# Side-chain changes in a minibinder against an OmpA-like domain

The target is an OmpA-like domain-containing protein from an Elusimicrobiota bacterium, possibly one domain of a longer chain. Its site combines an exposed β-strand edge, nonpolar helix residues, and loops bearing tyrosines and positive charges.

Target sequence: MAKNKVNKQLQQQEDNYKIDINSWVTPYGNLMTFLMIFFFLLYAYTYYLNDIDYERLMNRVQAQLANLDFKSSIELKKKEKETEFANKLREYMQKKGLTDAAQVSITAKKIRVVFSERAVLFASGSAELDQQAKSILNDLAELISTLPQECKIIIEGHTDNVPIKTKEYANNMELSIARAISVLNYFIKEKNLPAERFAVVGYGEYRPIVNNDTEENRAKNRRIEIIISRT

Starting binder, 87 residues: DDDDDRDVTVRVIVPLSDDDDKYVYLTVFVSKDGTARRTRYELDGGMELTVLGYTLDDDNLLSVTFLQRFADGKLALLYQIFKVDDD

Folding the sequences together gives this model.
């Protein structure tokens, strides 16, 4: 039973890849592919309009109406604190010269903070935080403390596709989760943040943001993501 | 407690995609002797979680490591901490 499930999953992965290619090459499929790309671009554009600036405008309109609904006023203030956190984090990254090493993206559902290898959170093959990493995480923890208590925080560890094997870590999966746990432990033990607000995920090499075909791209995949759930 | 075998229901954040997380309530079997029970949970969309291990400390903090298998066969390790009330 488990072998059949694994084989079906592997075949499904291959079929999905083949389906995308087949849709591209057929003449009628090319028209449908263009329409799908057009709808995906239109869909992505509507998500772009839901970025922090657009949401701040809509929240201001709703705040003027909040005199009519006390519950709506409370939820608008919650979202404003999340927006303030994201803006303060961007300002912090700019002042520290980290804008190429750390990026903040905001959607209606999540605030995502990506710390690439350039942020220098960990030495190669290690999950131990150095003093520069602790300084960055200390400042981030102070900003996190301004968030509503209901906000869940997900810490994701990612690697490139270069295999590792050390005394401490047998593979990239173990390294990725160990790195994310090191960040978690700093927040809960050194900054006394409540442990139940956090979830930690190690993805190993399975969630690249770019192809692992160059060292520059592999460096982008070696990252920690911190995600604040806005729901 | 000398006999601390018990079922603990926890609310697990399951990351699905960039903008789509789910909360799932799972019952985790906790054993005093530390024998990990590899409970397997089948979730929507062909996803699977398996308990790889857990610890319960004196402050009633339950730490659980899950293996997450996605429908496409990719894997993730999921680690979450839960506060468990004394009954």
């Amino acid at each position: 039973m488990a072998k059949n499930k694994v084989n079906k999953q592997l075949q499904q992965q291959e079929d999905n890849y083949k389906i995308d290619i087949n849709s591209w090459v057929t003449p009628y499929g090319n028209l449908m592919t263009f329409l799908m790309i057009f709808f995906f671009l239109l869909y992505a554009y509507t998500y772009y309009l839901n970025d922090i600036d657009y949401e701040r405008l809509m929240n201001r309109v709703q705040a003027q109406l909040a005199n009519l609904d006390f519950k709506s006023s409370i939820e608008l203030k919650k979202k404003e604190k999340e927006t303030e956190f994201a803006n303060k984090l961007r300002e912090y990254m700019q002042k520290k010269g980290l804008t190429d090493a750390a990026q903040v993206s905001i959607t209606a559902k999540k605030i995502r903070v990506v710390f690439s290898e350039r942020a220098v959170l960990f030495a190669s093959g290690s999950a131990e935080l150095d003093q520069q990493a602790k300084s960055i995480l200390n400042d981030l923890a102070e900003l996190i403390s301004t968030l509503p208590q209901e906000c869940k925080i997900i810490i994701e560890g990612h690697t490139d596709n270069v295999p590792i094997k050390t005394k401490e870590y047998a593979n990239n999966m173990e390294l990725s989760i160990a790195r994310a746990i090191s960040v978690l432990n700093y927040f809960i033990k050194e900054k006394n943040l409540p442990a139940e607000r956090f979830a930690v995920v190690g993805y190993g090499e399975y969630r690249p943001i770019v192809n692992n075909d160059t060292e520059e791209n592999r460096a982008k995949n070696r990252r920690i993501e911190i995600i604040i759930s806005r729901t | 407690d000398d006999d601390d075998d018990r079922d603990v229901t926890v609310r697990v954040i399951v990351p699905l995609s960039d903008d789509d997380d789910k909360y799932v309530y799972l019952t985790v079997f906790v054993s005093k002797d530390g024998t990990a029970r590899r409970t397997r949970y089948e979730l929507d969309g062909g996803m699977e979680l398996t308990v790889l291990g857990y610890t319960l400390d004196d402050d009633n903090l339950l730490s659980v490591t899950f293996l997450q298998r996605f429908a496409d066969g990719k894997l993730a390790l999921l680690y979450q901490i839960f506060k468990v009330d004394d009954d």

No binding was measured; all structures and outcomes described here are computed predictions.

At the start, binder strand 6 pairs with the target's strand edge through backbone hydrogen bonds, from Leu77 to target Gly202 and from Tyr79 to target Val200. Each design is made from, and compared with, the best one so far, called the current lead.

## Strand 6 and the target's strand edge

The predicted outcome of Leu75 to Glu is a gain in binding. Leucine at this strand 6 position rests against target Tyr206, whereas glutamate only grazes target Met173, Tyr203 and Tyr206, and the binder shifts. A polar side chain may suit a partly exposed position, but the contacts do not explain the gain. This design becomes the current lead.

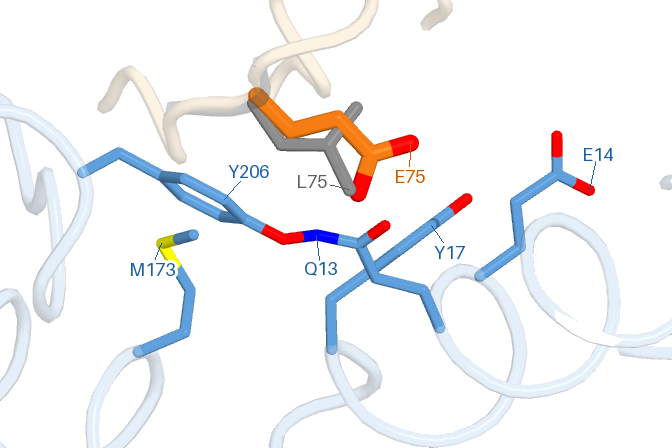
Leu75 to Glu, with the old side chain in gray, the new one in orange, and target residues including Met173 and Tyr206 in blue. Dashes in these pictures mark polar contacts in a single prediction; a bond that most other predictions lack is treated as absent in the text.

Leu77 to Pro with Leu78 to Gln registers as a drop in predicted affinity. Pro77 keeps leucine's contacts with target Met173, Ile177 and Gly202, and Gln78 sits more firmly against target Val201. The binder moves, however, parting its Pro15 from target Val201 and its Tyr79 from target Ile181, despite new contacts elsewhere. Proline lacks a backbone NH and may distort the strand, though either mutation could be responsible.

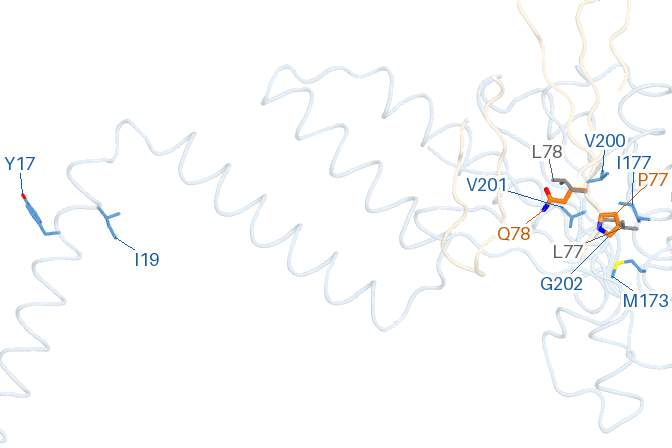
Leu77 to Pro and Leu78 to Gln, with target Met173, Ile177, Val201 and Gly202.

Binding is modelled for Val51 to Ile with Glu75 to Tyr, which hurts it severely. No reliable complex emerges. In the current lead, Val51 on strand 4 has no lasting target contact and Glu75 only light ones, so neither is the obvious cause.

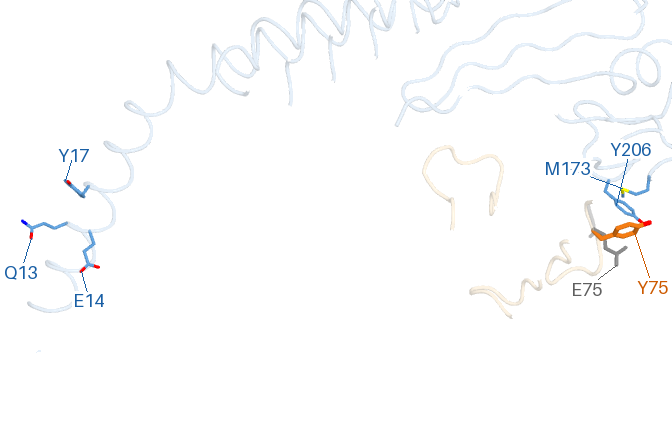
Glu75 to Tyr, with target Met173 and Tyr206.

If Glu75 to Lys and Ala76 to Phe are made together, predicted binding falls sharply. The binder can no longer be placed with confidence. Ala76 lies against target Tyr203, where a phenyl ring may not fit, and the charge reversal at binder position 75 could also contribute.

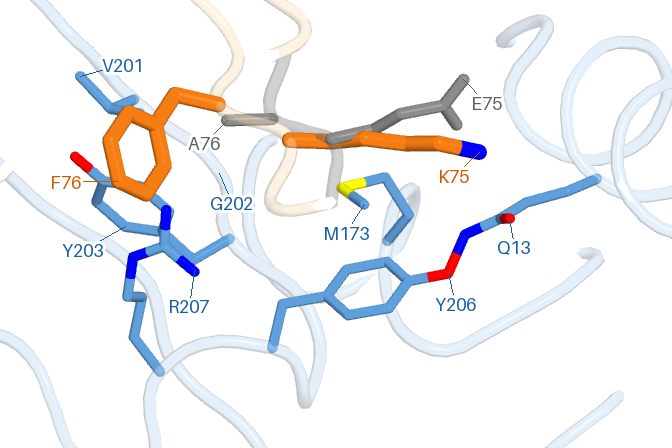
Glu75 to Lys and Ala76 to Phe, with target Tyr203, Tyr206 and Arg207.

The computed outcome of Ser17 to Trp with Leu77 to Phe is a large loss of binding. In the current lead, loop residue Ser17 makes a backbone hydrogen bond to target Lys110, and Leu77 meets target Met173 and Ile177. Added bulk could disturb either place, but the new complex is too uncertain to tell.

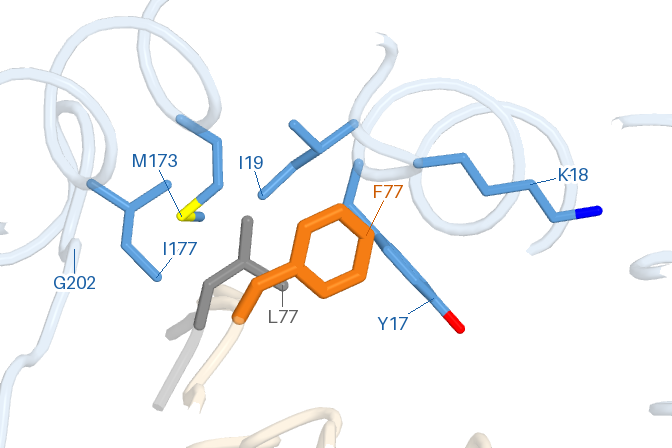
Leu77 to Phe, with target Met173, Ile177 and Gly202.

Leu78 to Ile registers as essentially flat in predicted affinity. Leucine brushes target Ile177, Val200 and Val201, while isoleucine settles against Val201 as the binder shifts. Its β-branched shape suits a strand, yet the closer contact brings no clear benefit, and Leu78 stays.

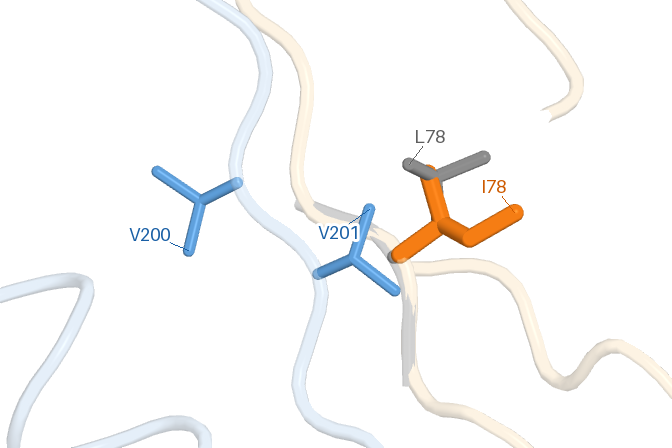
Leu78 to Ile, with target Val200 and Val201.

Binding is modelled for Glu42 to Ile with Ala76 to Val, which weakens it greatly. The binder has no dependable placement. Glu42, on strand 3, does not steadily touch the target. This second loss involving a larger residue 76 suggests limited room beside target Tyr203, although both designs carry another mutation.

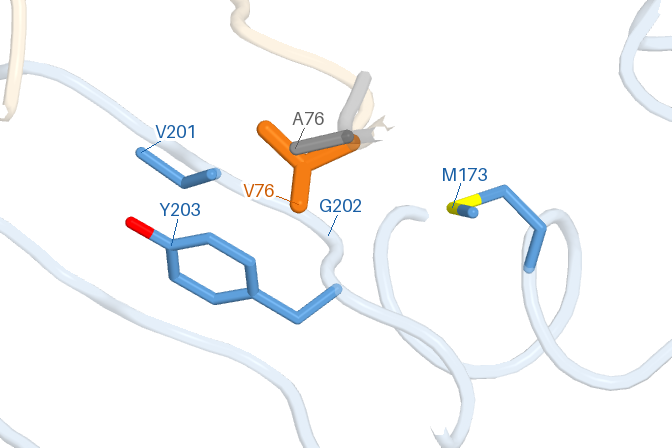
Ala76 to Val, with target Gly202 and Tyr203.

## The lysine patch and the wider binder sheet

If Asp21 to Tyr is made, predicted binding goes down steeply. On strand 2, Asp21 forms a salt bridge with target Lys110 and a hydrogen bond with target Ser229. With tyrosine, no trustworthy complex is found, plausibly because a neutral ring cannot replace a charge pair that this lead relies on.

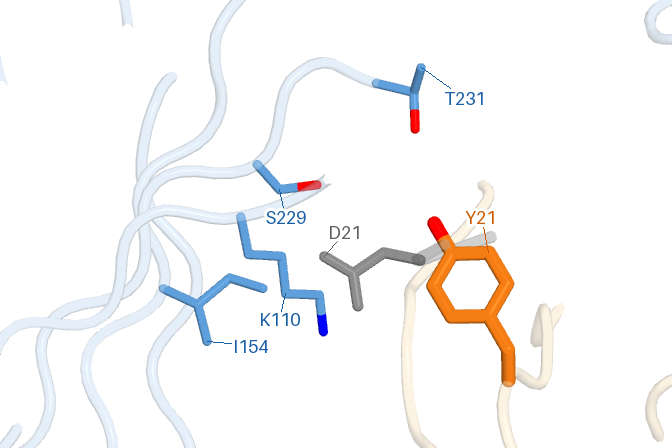
Asp21 to Tyr, with target Lys110, Ile154 and Ser229.

The expected outcome of Tyr23 to Pro is no real change in binding. Proline gives up this strand 2 tyrosine's packing against target Lys152 and Thr231 and its hydrogen bond to the Thr231 backbone. The binder moves, losing salt bridges to target Lys109 and Lys110, while its Leu16 reaches target Tyr203 and Arg207. These changes may offset each other, and the mutation is not kept.

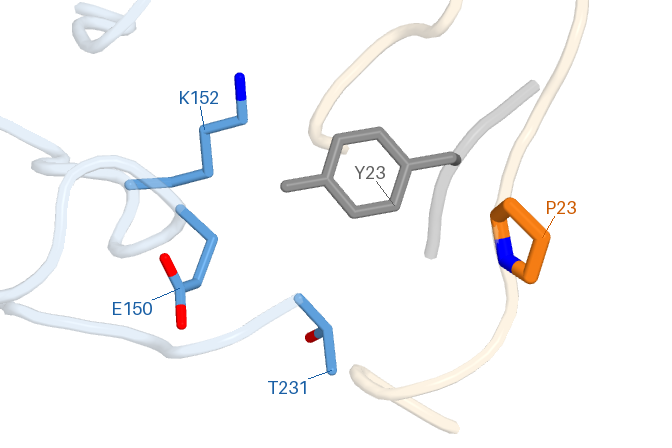
Tyr23 to Pro, with target Lys152 and Thr231.

Ala36 to Phe with Leu78 to Phe registers as a large drop in predicted affinity. Loop residue 36 stays clear of the target, while Phe78 presses against target Val201. The binder shifts and gains some packing, but its Ile13, Pro15 and Asp20 lose target Ile154, Val201 and Lys109, respectively. The larger ring may displace the binder, though Phe36 could also matter.

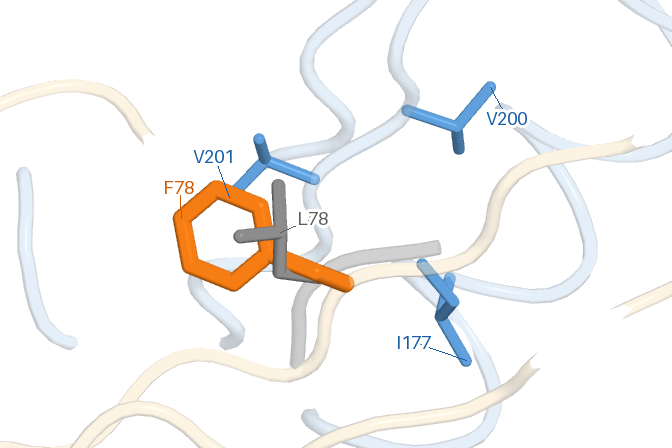
Leu78 to Phe, with target Ile177, Val200 and Val201.

Binding is modelled for Ile13 to Val with Asp18 to Glu, which harms it greatly. Ile13, on strand 1, contacts target Lys152 and Ile154, and loop residue Asp18 forms a salt bridge with target Arg112. Both mutations preserve chemical character, yet no reliable arrangement results, suggesting that side-chain length matters at one or both positions.

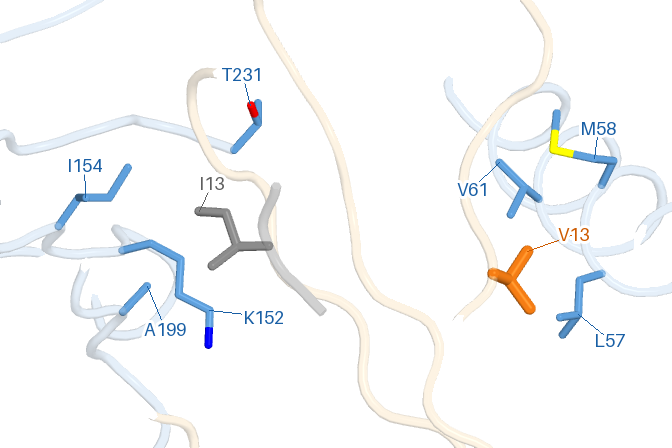
Ile13 to Val, with target Lys152 and Ile154.

If Asp44 to Ser is made, computed binding drops far below that of the current lead. The binder's placement becomes uncertain. Asp44 lies on strand 3 without persistent target contact, so the contacts do not explain this result.

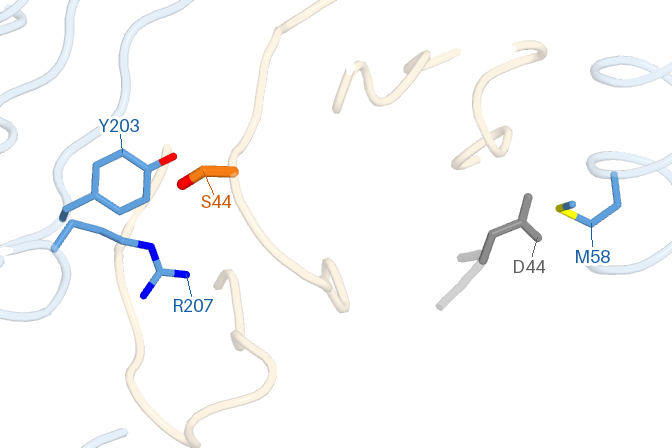
Asp44 to Ser, with target Tyr203 and Arg207.

The predicted outcome of Leu52 to Met with Leu77 to Phe is a loss of binding. Residue 52, on strand 4, remains out of steady contact. Phe77 retains the packing against target Met173 and Ile177 and the backbone bond to target Gly202, leaving no visible cause for the loss.

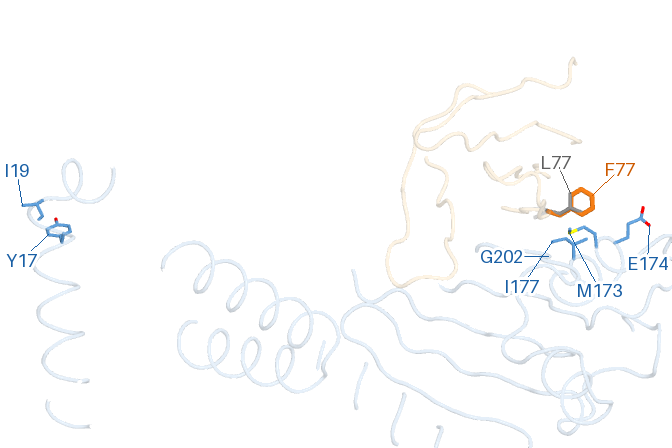
Leu77 to Phe, with target Met173, Glu174, Ile177 and Gly202.

## Strand 2 and the charged margins

Asp20 to Gln registers as about level in predicted affinity. The strand 2 aspartate forms a salt bridge with target Lys109, whereas neutral glutamine only skims target Lys110. That bridge appears dispensable, perhaps because water competes for surface charges. The current lead keeps Asp20.

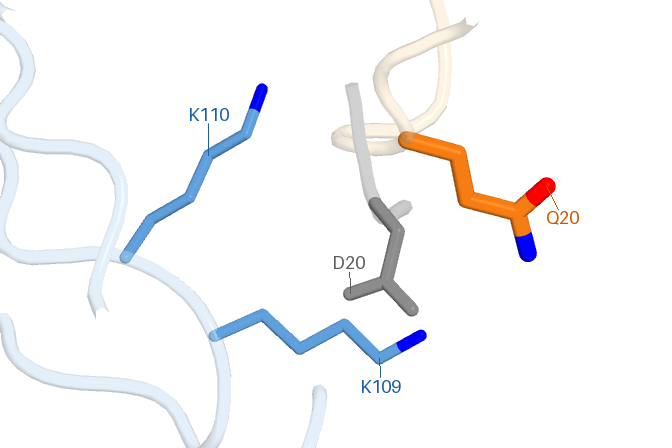
Asp20 to Gln, with target Lys109 and Lys110.

Binding is modelled for Asp21 to Tyr with Leu61 to Arg, which helps it greatly. Tyr21 trades the aspartate's bonds to target Lys110 and Ser229 for packing against target Ile154 and a hydrogen bond to target Glu156. On strand 5, where Leu61 has no stable target contact, Arg61 forms a salt bridge with target Glu196. The binder shifts, and its Asp19 takes over the pairing with target Lys110, although Asp19 also nears the like charge of target Glu156 and binder Pro15 leaves target Val201.

This design differs from the poorly rated Asp21 to Tyr design only by Arg61, so the arginine makes the difference between them. Its salt bridge may steady an orientation in which the tyrosine fits. Whether Arg61 would help without Tyr21 is untested. Both mutations join Glu75 in the current lead.

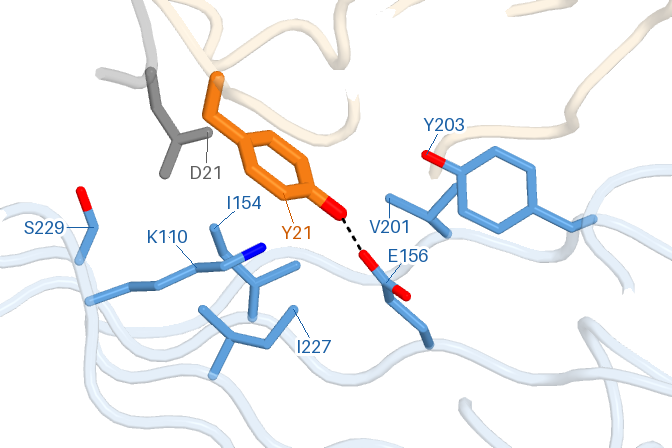
Asp21 to Tyr, with target Lys110, Ile154 and Glu156.

If Tyr23 to Trp is made, predicted binding stays about the same. Tyr23 now has only a glancing contact with target Lys152, and the larger tryptophan lies more fully against it. As with proline earlier, this position seems to contribute little overall, and Tyr23 is retained.

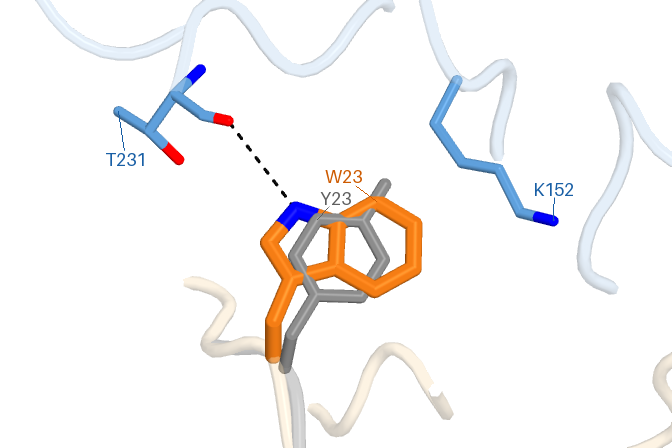
Tyr23 to Trp, with target Lys152 and Thr231.

The computed outcome of Ser17 to Pro with Tyr41 to Phe is no appreciable change in binding. Loop residue 17 grazes target Arg207 either way, and residue 41, on strand 3, has no regular target contact. Binder Phe70 loses its packing against target Tyr203 at no evident net cost. Neither mutation is carried forward.

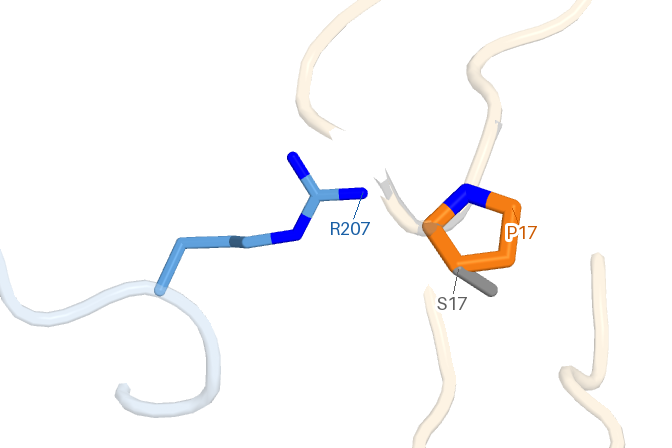
Ser17 to Pro, with target Arg207.

## The whole interface

The best design carries Asp21 to Tyr, Leu61 to Arg and Leu75 to Glu. It has a confidently modelled interface and is predicted to bind far better than the start.

Final sequence: DDDDDRDVTVRVIVPLSDDDYKYVYLTVFVSKDGTARRTRYELDGGMELTVLGYTLDDDNRLSVTFLQRFADGKEALLYQIFKVDDD

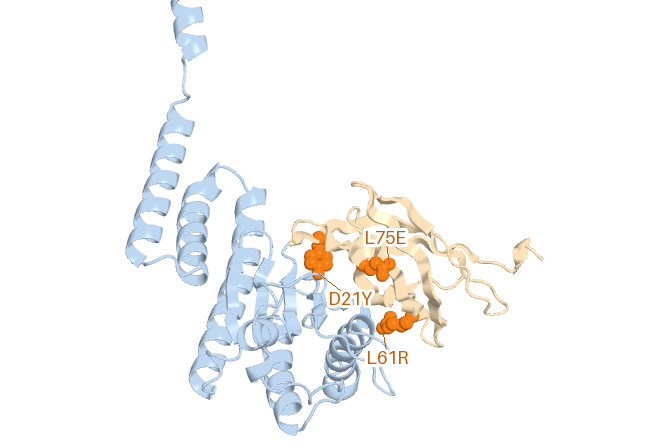
The final complex, with the target in pale blue, the binder in pale orange, and side chains that differ from the start as orange spheres.

The predictions favor a binder strand paired with target Val200 and Gly202, carrying nonpolar side chains that cover the neighboring helices. Binder Leu77 meets target Met173 and Ile177, Tyr79 meets target Ile181 and Leu184, and Ile81 meets target Ala195. Alongside, they favor a small Ala76 against target Tyr203, leucine or isoleucine at binder position 78, and glutamate over leucine at 75.

Around this strand, the predictions favor binder Arg61 opposite target Glu196, combined with Tyr21 against target Ile154 and Glu156. The best design also keeps Ile13 against target Ile154 and an acidic residue within reach of target Lys110. Binder positions 20 and 23 tolerate the substitutions tried.

The changes to avoid are Tyr21 without Arg61, and Asp44 to Ser. Larger residues at binder position 76, proline or phenylalanine at 77, phenylalanine at 78, and altered side-chain length at 13 and 18 also look unfavorable, although that evidence comes only from paired mutations.